# Swapping side chains on a minibinder for a ferritin-like protein

The target is a ferritin-like domain-containing protein.

Target sequence: MSNKNEIIKSLQFLVTNLSQAADLHAMQSRIFASQGFSKLAEKYKEHAAEEREFVVKFMDRILDLGGELKLESKEGDKVYKDAVEFIKADFEVSKNGLCEVATFVENAKADYIRMIC

Starting minibinder: SSSSLGSGDLEELIERENKKKMKEIKKEAKKAIKLTKEFDPFEKELLELIIDFVIKRLSEAGSAFAQWLAEAVQKYPEYFEEILN

Every structure and binding outcome here is a model's prediction, not a laboratory measurement.

## 1. L46F

Q: L46, in the binder's second helix, rests against target L11 and R61. What does L46F do?

A: Predicted binding is about the same, so the starting design stays. The phenylalanine keeps target L11 and trades R61 for I7 and S10, suggesting room for either hydrophobic side chain.

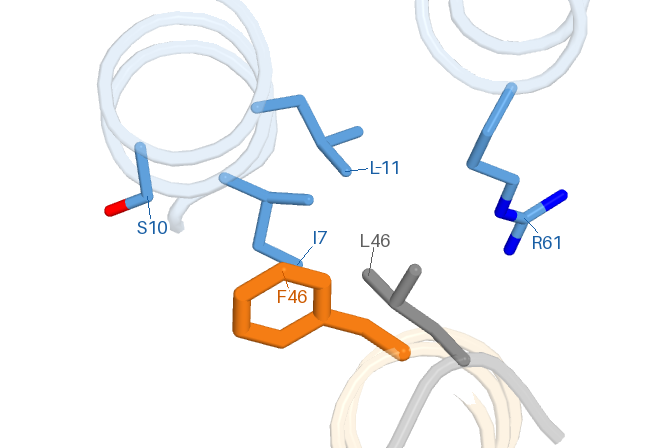
L46F, with the old side chain in gray, the new one in orange, and target I7, S10, L11 and R61 in blue. Throughout, dashed lines are the polar contacts of just the one model drawn; the text goes by what most predictions agree on, which may be fewer bonds.

## 2. E48Y

Q: Binder E48, in the same helix, has no steady contact with the target. How does E48Y fare?

A: The variant is predicted to bind more tightly and becomes the best design so far. The tyrosine finds no lasting partner either, so contacts do not explain the gain.

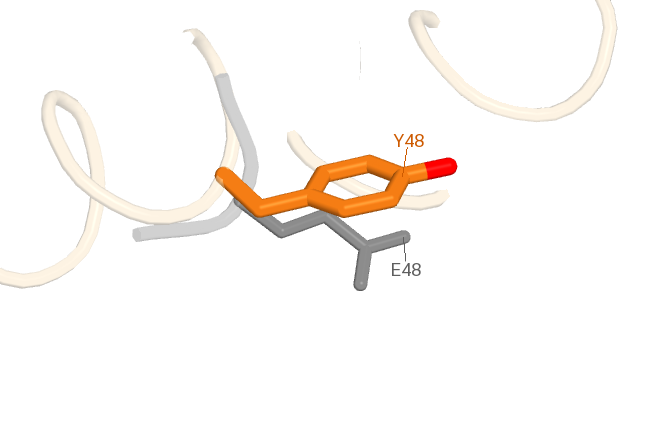
E48Y, with no target residue near enough to draw.

## 3. E24K

Q: E24, in the binder's first helix, also lacks a regular target partner. What happens when E24K reverses its charge?

A: Predicted binding is stronger, and the swap is kept. The lysine forms no steady contact. A change in the binder's overall charge might matter, but that is conjecture.

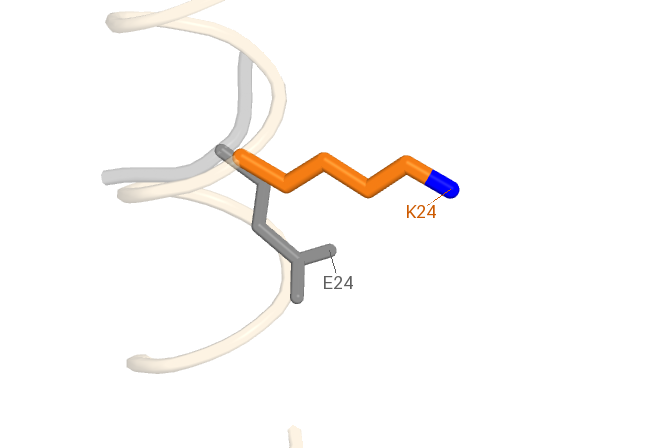
E24K, with no target residue within drawing range.

## 4. R57K + E60R + K75Q

Q: Along the binder's second helix, R57 forms salt bridges with target E51 and D90 and a hydrogen bond with S94. Binder E60 lies against target H47, near E50 and E51, while binder K75 grazes target G36. What comes of R57K + E60R + K75Q?

A: This variant is far less likely to bind, by the model. Binder R60 pairs with target E50, and Q75 hydrogen-bonds to the target's G36 backbone, but binder K57 loses the arginine's salt bridges. Lysine's shorter reach may contribute, though that swap is not isolated.

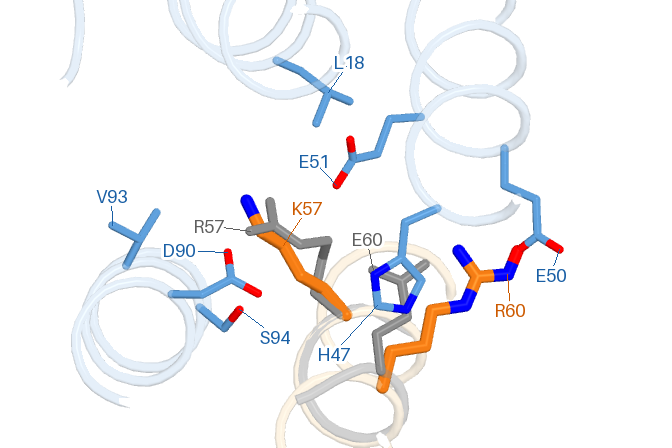
R57K + E60R among target H47, E50, E51, D90 and S94.

## 5. E38A + F39L + F53P

Q: In the binder's loop, E38 brushes target N107 and F39 meets target A108. Its second helix sets F53 against target L18, F54 and F58. What about E38A + F39L + F53P?

A: Predicted binding is much weaker, and the model cannot place the binder reliably. Proline is a plausible cause, since it removes an aromatic ring and tends to break helices, but the loop swaps may also matter.

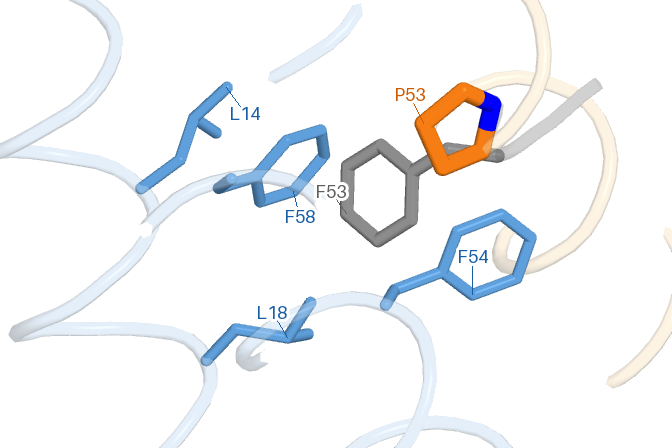
F53P beside target L14, L18, F54 and F58.

## 6. E60R

Q: Binder E60 touches target H47, with its negative charge close to target E50 and E51. What does E60R do alone?

A: It is predicted to bind more weakly. The arginine forms salt bridges with both glutamates, but binder R57 loses its bridge to target D90. The neighboring arginines may compete for one acidic patch.

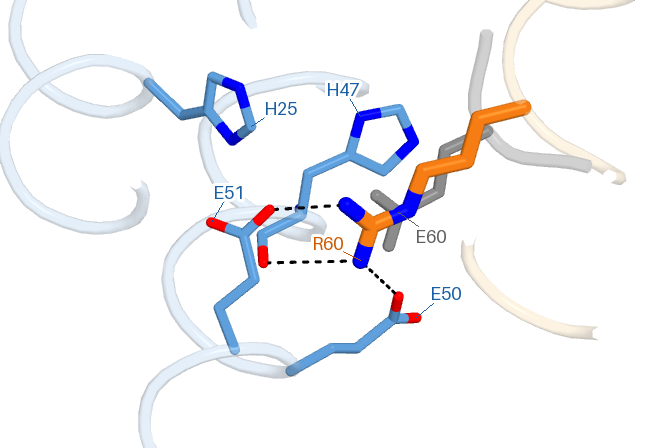
E60R with target H25, H47, E50 and E51.

## 7. A29E + R57E + A64Y

Q: The binder's first helix places A29 against target Y112. In its second, R57 pairs with target E51 and D90, and A64 nestles against target Y44 and I87. How does A29E + R57E + A64Y turn out?

A: By the model, binding is far less likely, and no dependable arrangement emerges. A glutamate at binder position 57 would probably repel the target's acids, though the two enlarged alanine sites could share the blame.

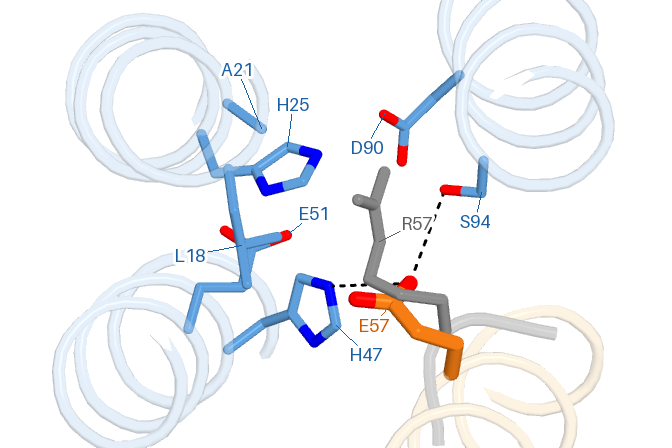
R57E near target H47, E51, D90 and S94.

## 8. F65Y

Q: F65, in the binder's second helix, only skims target I87. What follows when F65Y adds a hydroxyl?

A: Predicted binding weakens sharply. The tyrosine settles against target I87, while binder W68 loses target A83. A polar group may be costly beside this hydrophobic surface, but the contacts hardly explain so large a drop.

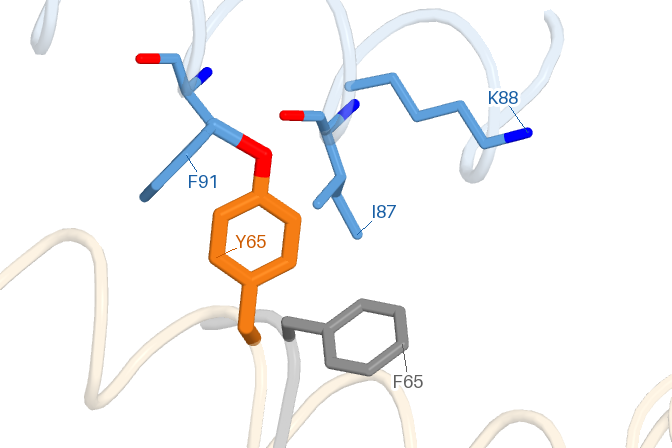
F65Y next to target I87, K88 and F91.

## 9. E28I

Q: E28, in the binder's first helix, leans on target Y112. What is the effect of E28I?

A: The variant is predicted to bind much more weakly, and its position on the target is uncertain. The site may prefer a flexible, polar side chain to a branched, hydrophobic one.

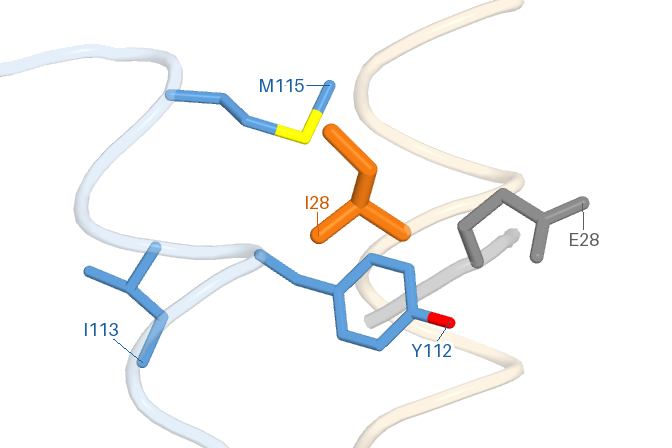
E28I laid onto the earlier design's pose, with target Y112, I113 and M115.

## 10. F42D + E43Q + G62I

Q: In the binder's second helix, F42 touches target R61, D64 and L65, while binder E43 and G62 have no steady partners. Where does F42D + E43Q + G62I lead?

A: Predicted binding is stronger, making this the best design so far. Binder D42 forms a salt bridge with target R61, Q43 reaches target I7, and I62 meets target F91. Nearby, binder D40 gains a hydrogen bond to target N3. Charge pairing and added hydrophobic contact could both help, and no single swap can take the credit.

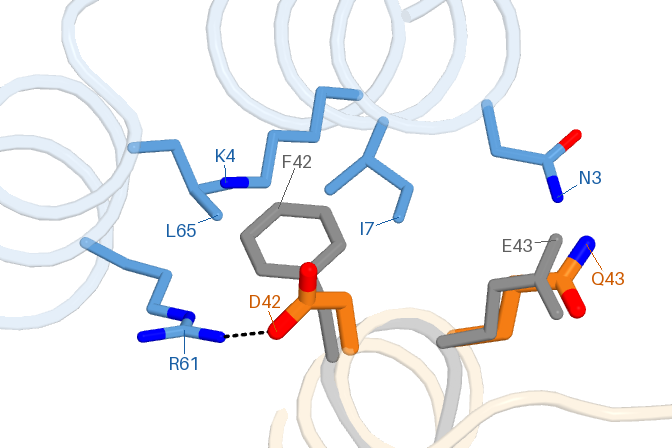
F42D + E43Q with target N3, I7, R61 and L65, the old binder laid onto the new pose.

## 11. I51K

Q: Binder I51, in the second helix, sits against target V101. How does I51K compare?

A: It is far less likely to bind, by the model. The lysine scarcely reaches V101, and the bridge from binder D42 to target R61 disappears. A charge probably suits this nonpolar patch poorly.

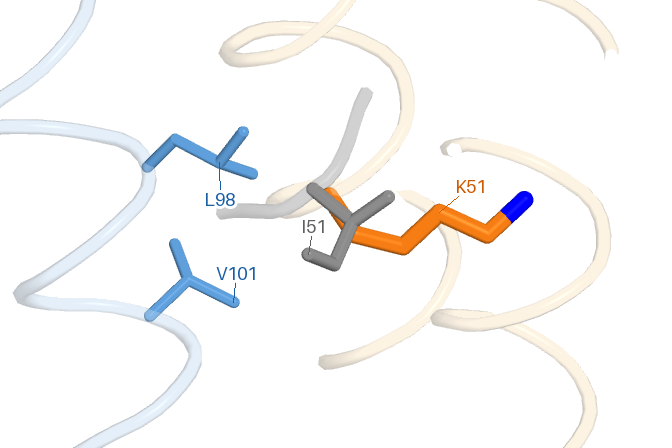
I51K beside target L98 and V101.

## 12. T36V

Q: T36, in the binder's loop, lightly touches target V105, A108 and K109. What happens when T36V replaces its hydroxyl with a methyl?

A: Predicted binding is much weaker, with no trustworthy placement of the binder. Such light contacts do not explain this, though the hydroxyl might help shape the loop.

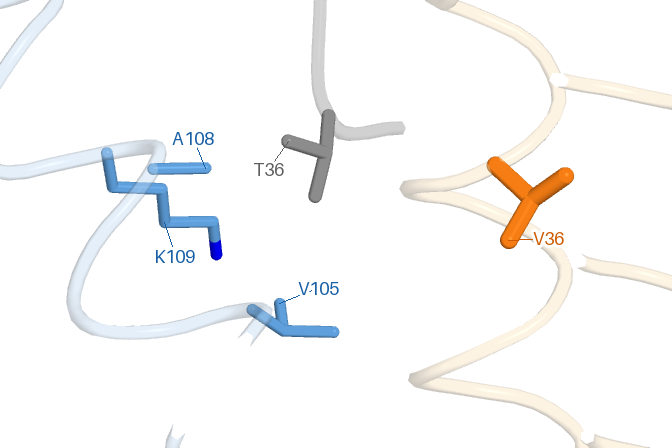
T36V laid onto the earlier design's pose, near target V105, A108 and K109.

## 13. Q43T + R57N + E71H

Q: On the binder's second helix, Q43 touches target I7, and R57 bridges to target E51 and D90. Binder E71 hydrogen-bonds to the backbone of target S38, K39 and L40. What does Q43T + R57N + E71H bring?

A: The variant is predicted to bind far more weakly. The binder shifts, with T43 hydrogen-bonding to target R61 and N57 to target H47, while H71 has no steady partner. Losing the arginine's salt bridges and the glutamate's backbone grip probably outweighs these new bonds.

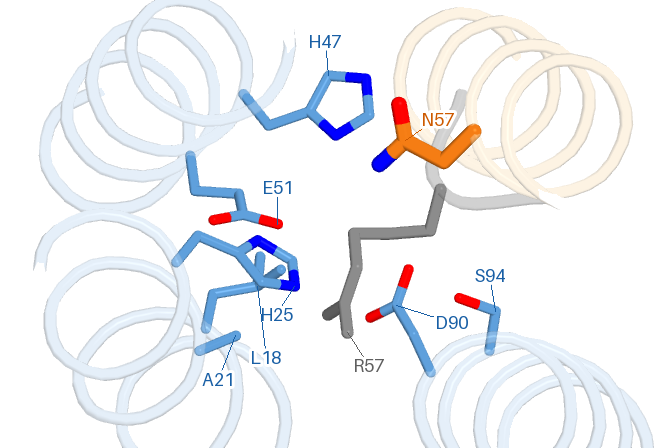
R57N among target H25, H47, E51 and D90.

## 14. I33G + E38Y + D52V

Q: The binder's first-helix I33 grazes target V105, its loop residue E38 brushes target A108, and its second-helix D52 contacts target F54. What about I33G + E38Y + D52V?

A: Binding becomes much less likely, by the model, which settles on no clear complex. Glycine might loosen the first helix, but the three effects cannot be separated.

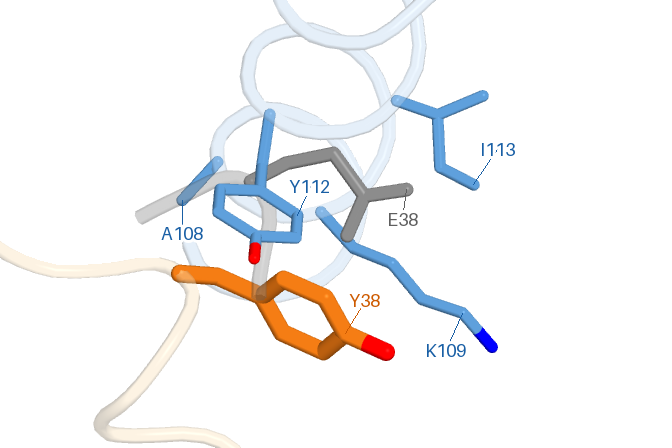
E38Y near target A108, K109, Y112 and I113.

## 15. A64Y

Q: Binder A64 fits against target Y44 and I87. What does A64Y do by itself?

A: Predicted binding is far weaker. The tyrosine adds contact with target K43 and a hydrogen bond to H47, yet binder E15 loses its salt bridge to target K43, and binder F53 loses target L14. The bulky ring seems to disturb the wider fit.

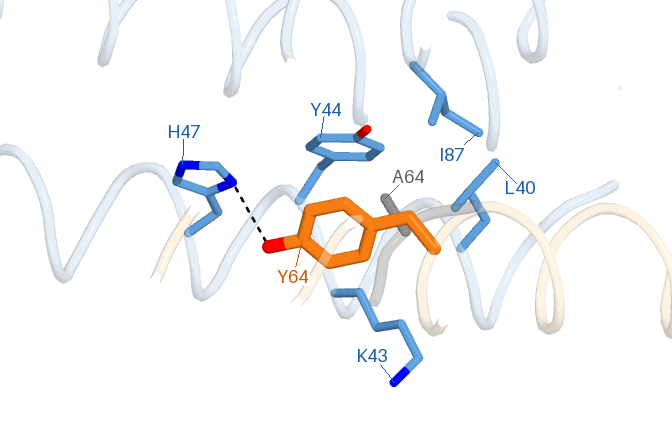
A64Y among target L40, K43, Y44, H47 and I87.

## 16. D40Y

Q: D40, in the binder's loop, hydrogen-bonds to target N3. How does D40Y fare?

A: It is predicted to bind much more weakly, and the model finds no convincing placement. Aspartate just before a helix often stabilizes its first turn, so the swap may cost local structure as well as the hydrogen bond.

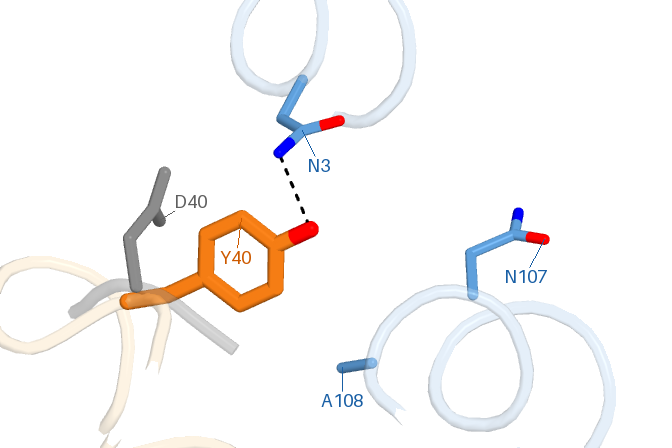
D40Y with target N3, N107 and A108.

## 17. E45R

Q: E45, early in the binder's second helix, makes only glancing contact with target R61. What does E45R change?

A: Predicted binding is weaker. The new arginine lies against target R61, so repulsion between positive charges is a likely reason.

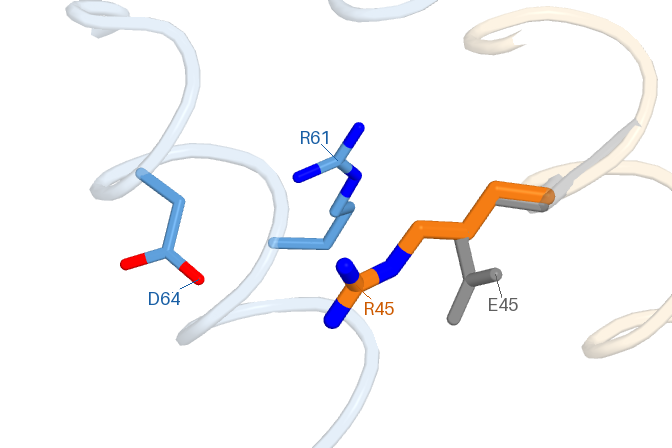
E45R beside target R61 and D64.

## 18. E60N

Q: Binder E60 still rests on target H47, close to target E50 and E51. What happens with the neutral swap E60N?

A: The variant is predicted to bind more tightly and becomes the best design so far. Asparagine keeps the H47 contact and hydrogen-bonds to target E50. Binder R57 loses its bridge to target E51 but retains D90. A neutral amide may relieve repulsion without crowding R57 as a second arginine could.

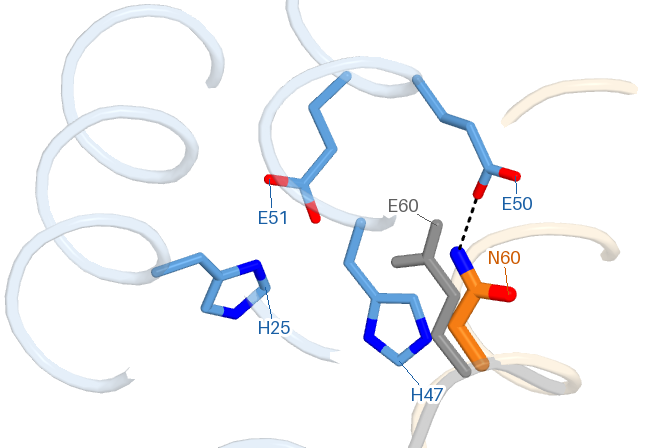
E60N with target H25, H47, E50 and E51.

## 19. K21L

Q: K21, in the binder's first helix, has no consistent target contact. What does K21L do?

A: Predicted binding is essentially unchanged, and the swap is not kept. The leucine reaches target Y112, but that contact apparently adds little.

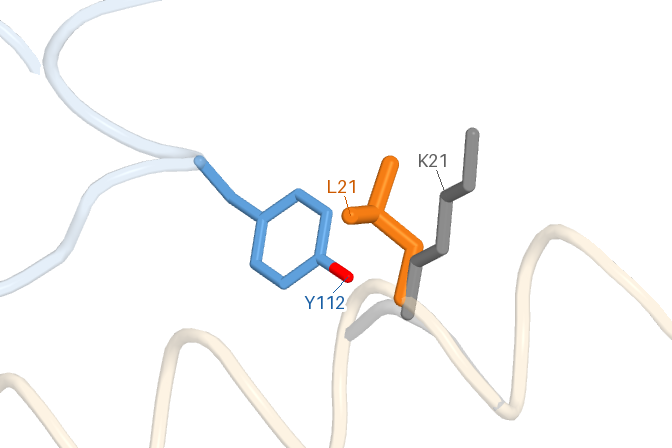
K21L beside target Y112.

## What this target wants from a binder

The best design overall carries E24K + F42D + E43Q + E48Y + E60N + G62I. Its predicted binding is far stronger than the starting design's, and the model is confident about its interface.

Final sequence: SSSSLGSGDLEELIERENKKKMKKIKKEAKKAIKLTKEFDPDQKELLYLIIDFVIKRLSNAISAFAQWLAEAVQKYPEYFEEILN

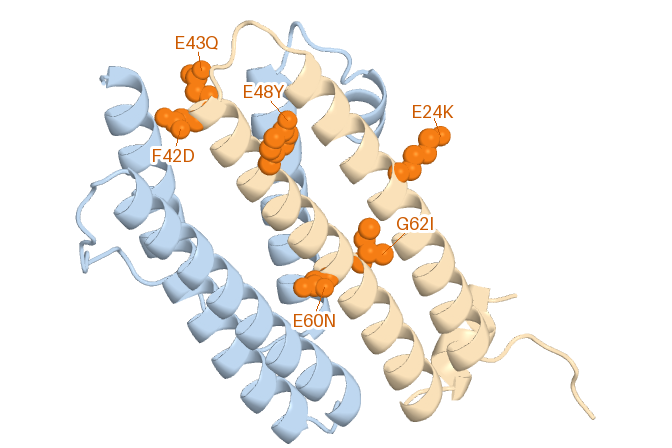
The final complex, with the target in pale blue, the binder in pale orange, and side chains that differ from the start as orange spheres.

The predictions favor a long second helix that carries most of the interface, much of it through hydrophobic side chains. Binder F53 meets target L14, L18, F54 and F58, binder I51 meets target V101, and binder I62 meets target F91. Binder W68, never swapped, covers target F37, L40, V84 and I87. Nearby, the model prefers the binder's small A64 and nonpolar F65 to tyrosine.

The favored polar residues match their surroundings. Binder D42 offers an acid to target R61, binder R57 a long positive side chain to target D90, and binder N60 a neutral amide to target E50. Binder E71 holds the target's S38 to L40 backbone. Positions 42, 53, 57, 62 and 71 change only in combinations, so their individual importance is inferred. Binder K24 and Y48 are each favored for reasons the contacts do not reveal.

The predictions also favor keeping the binder's polar E28, T36 and D40, and avoiding lysine at binder position 51 and arginine at 45 or 60. As E60R and A64Y show, a side chain can gain contacts while the design as a whole is predicted to bind more weakly.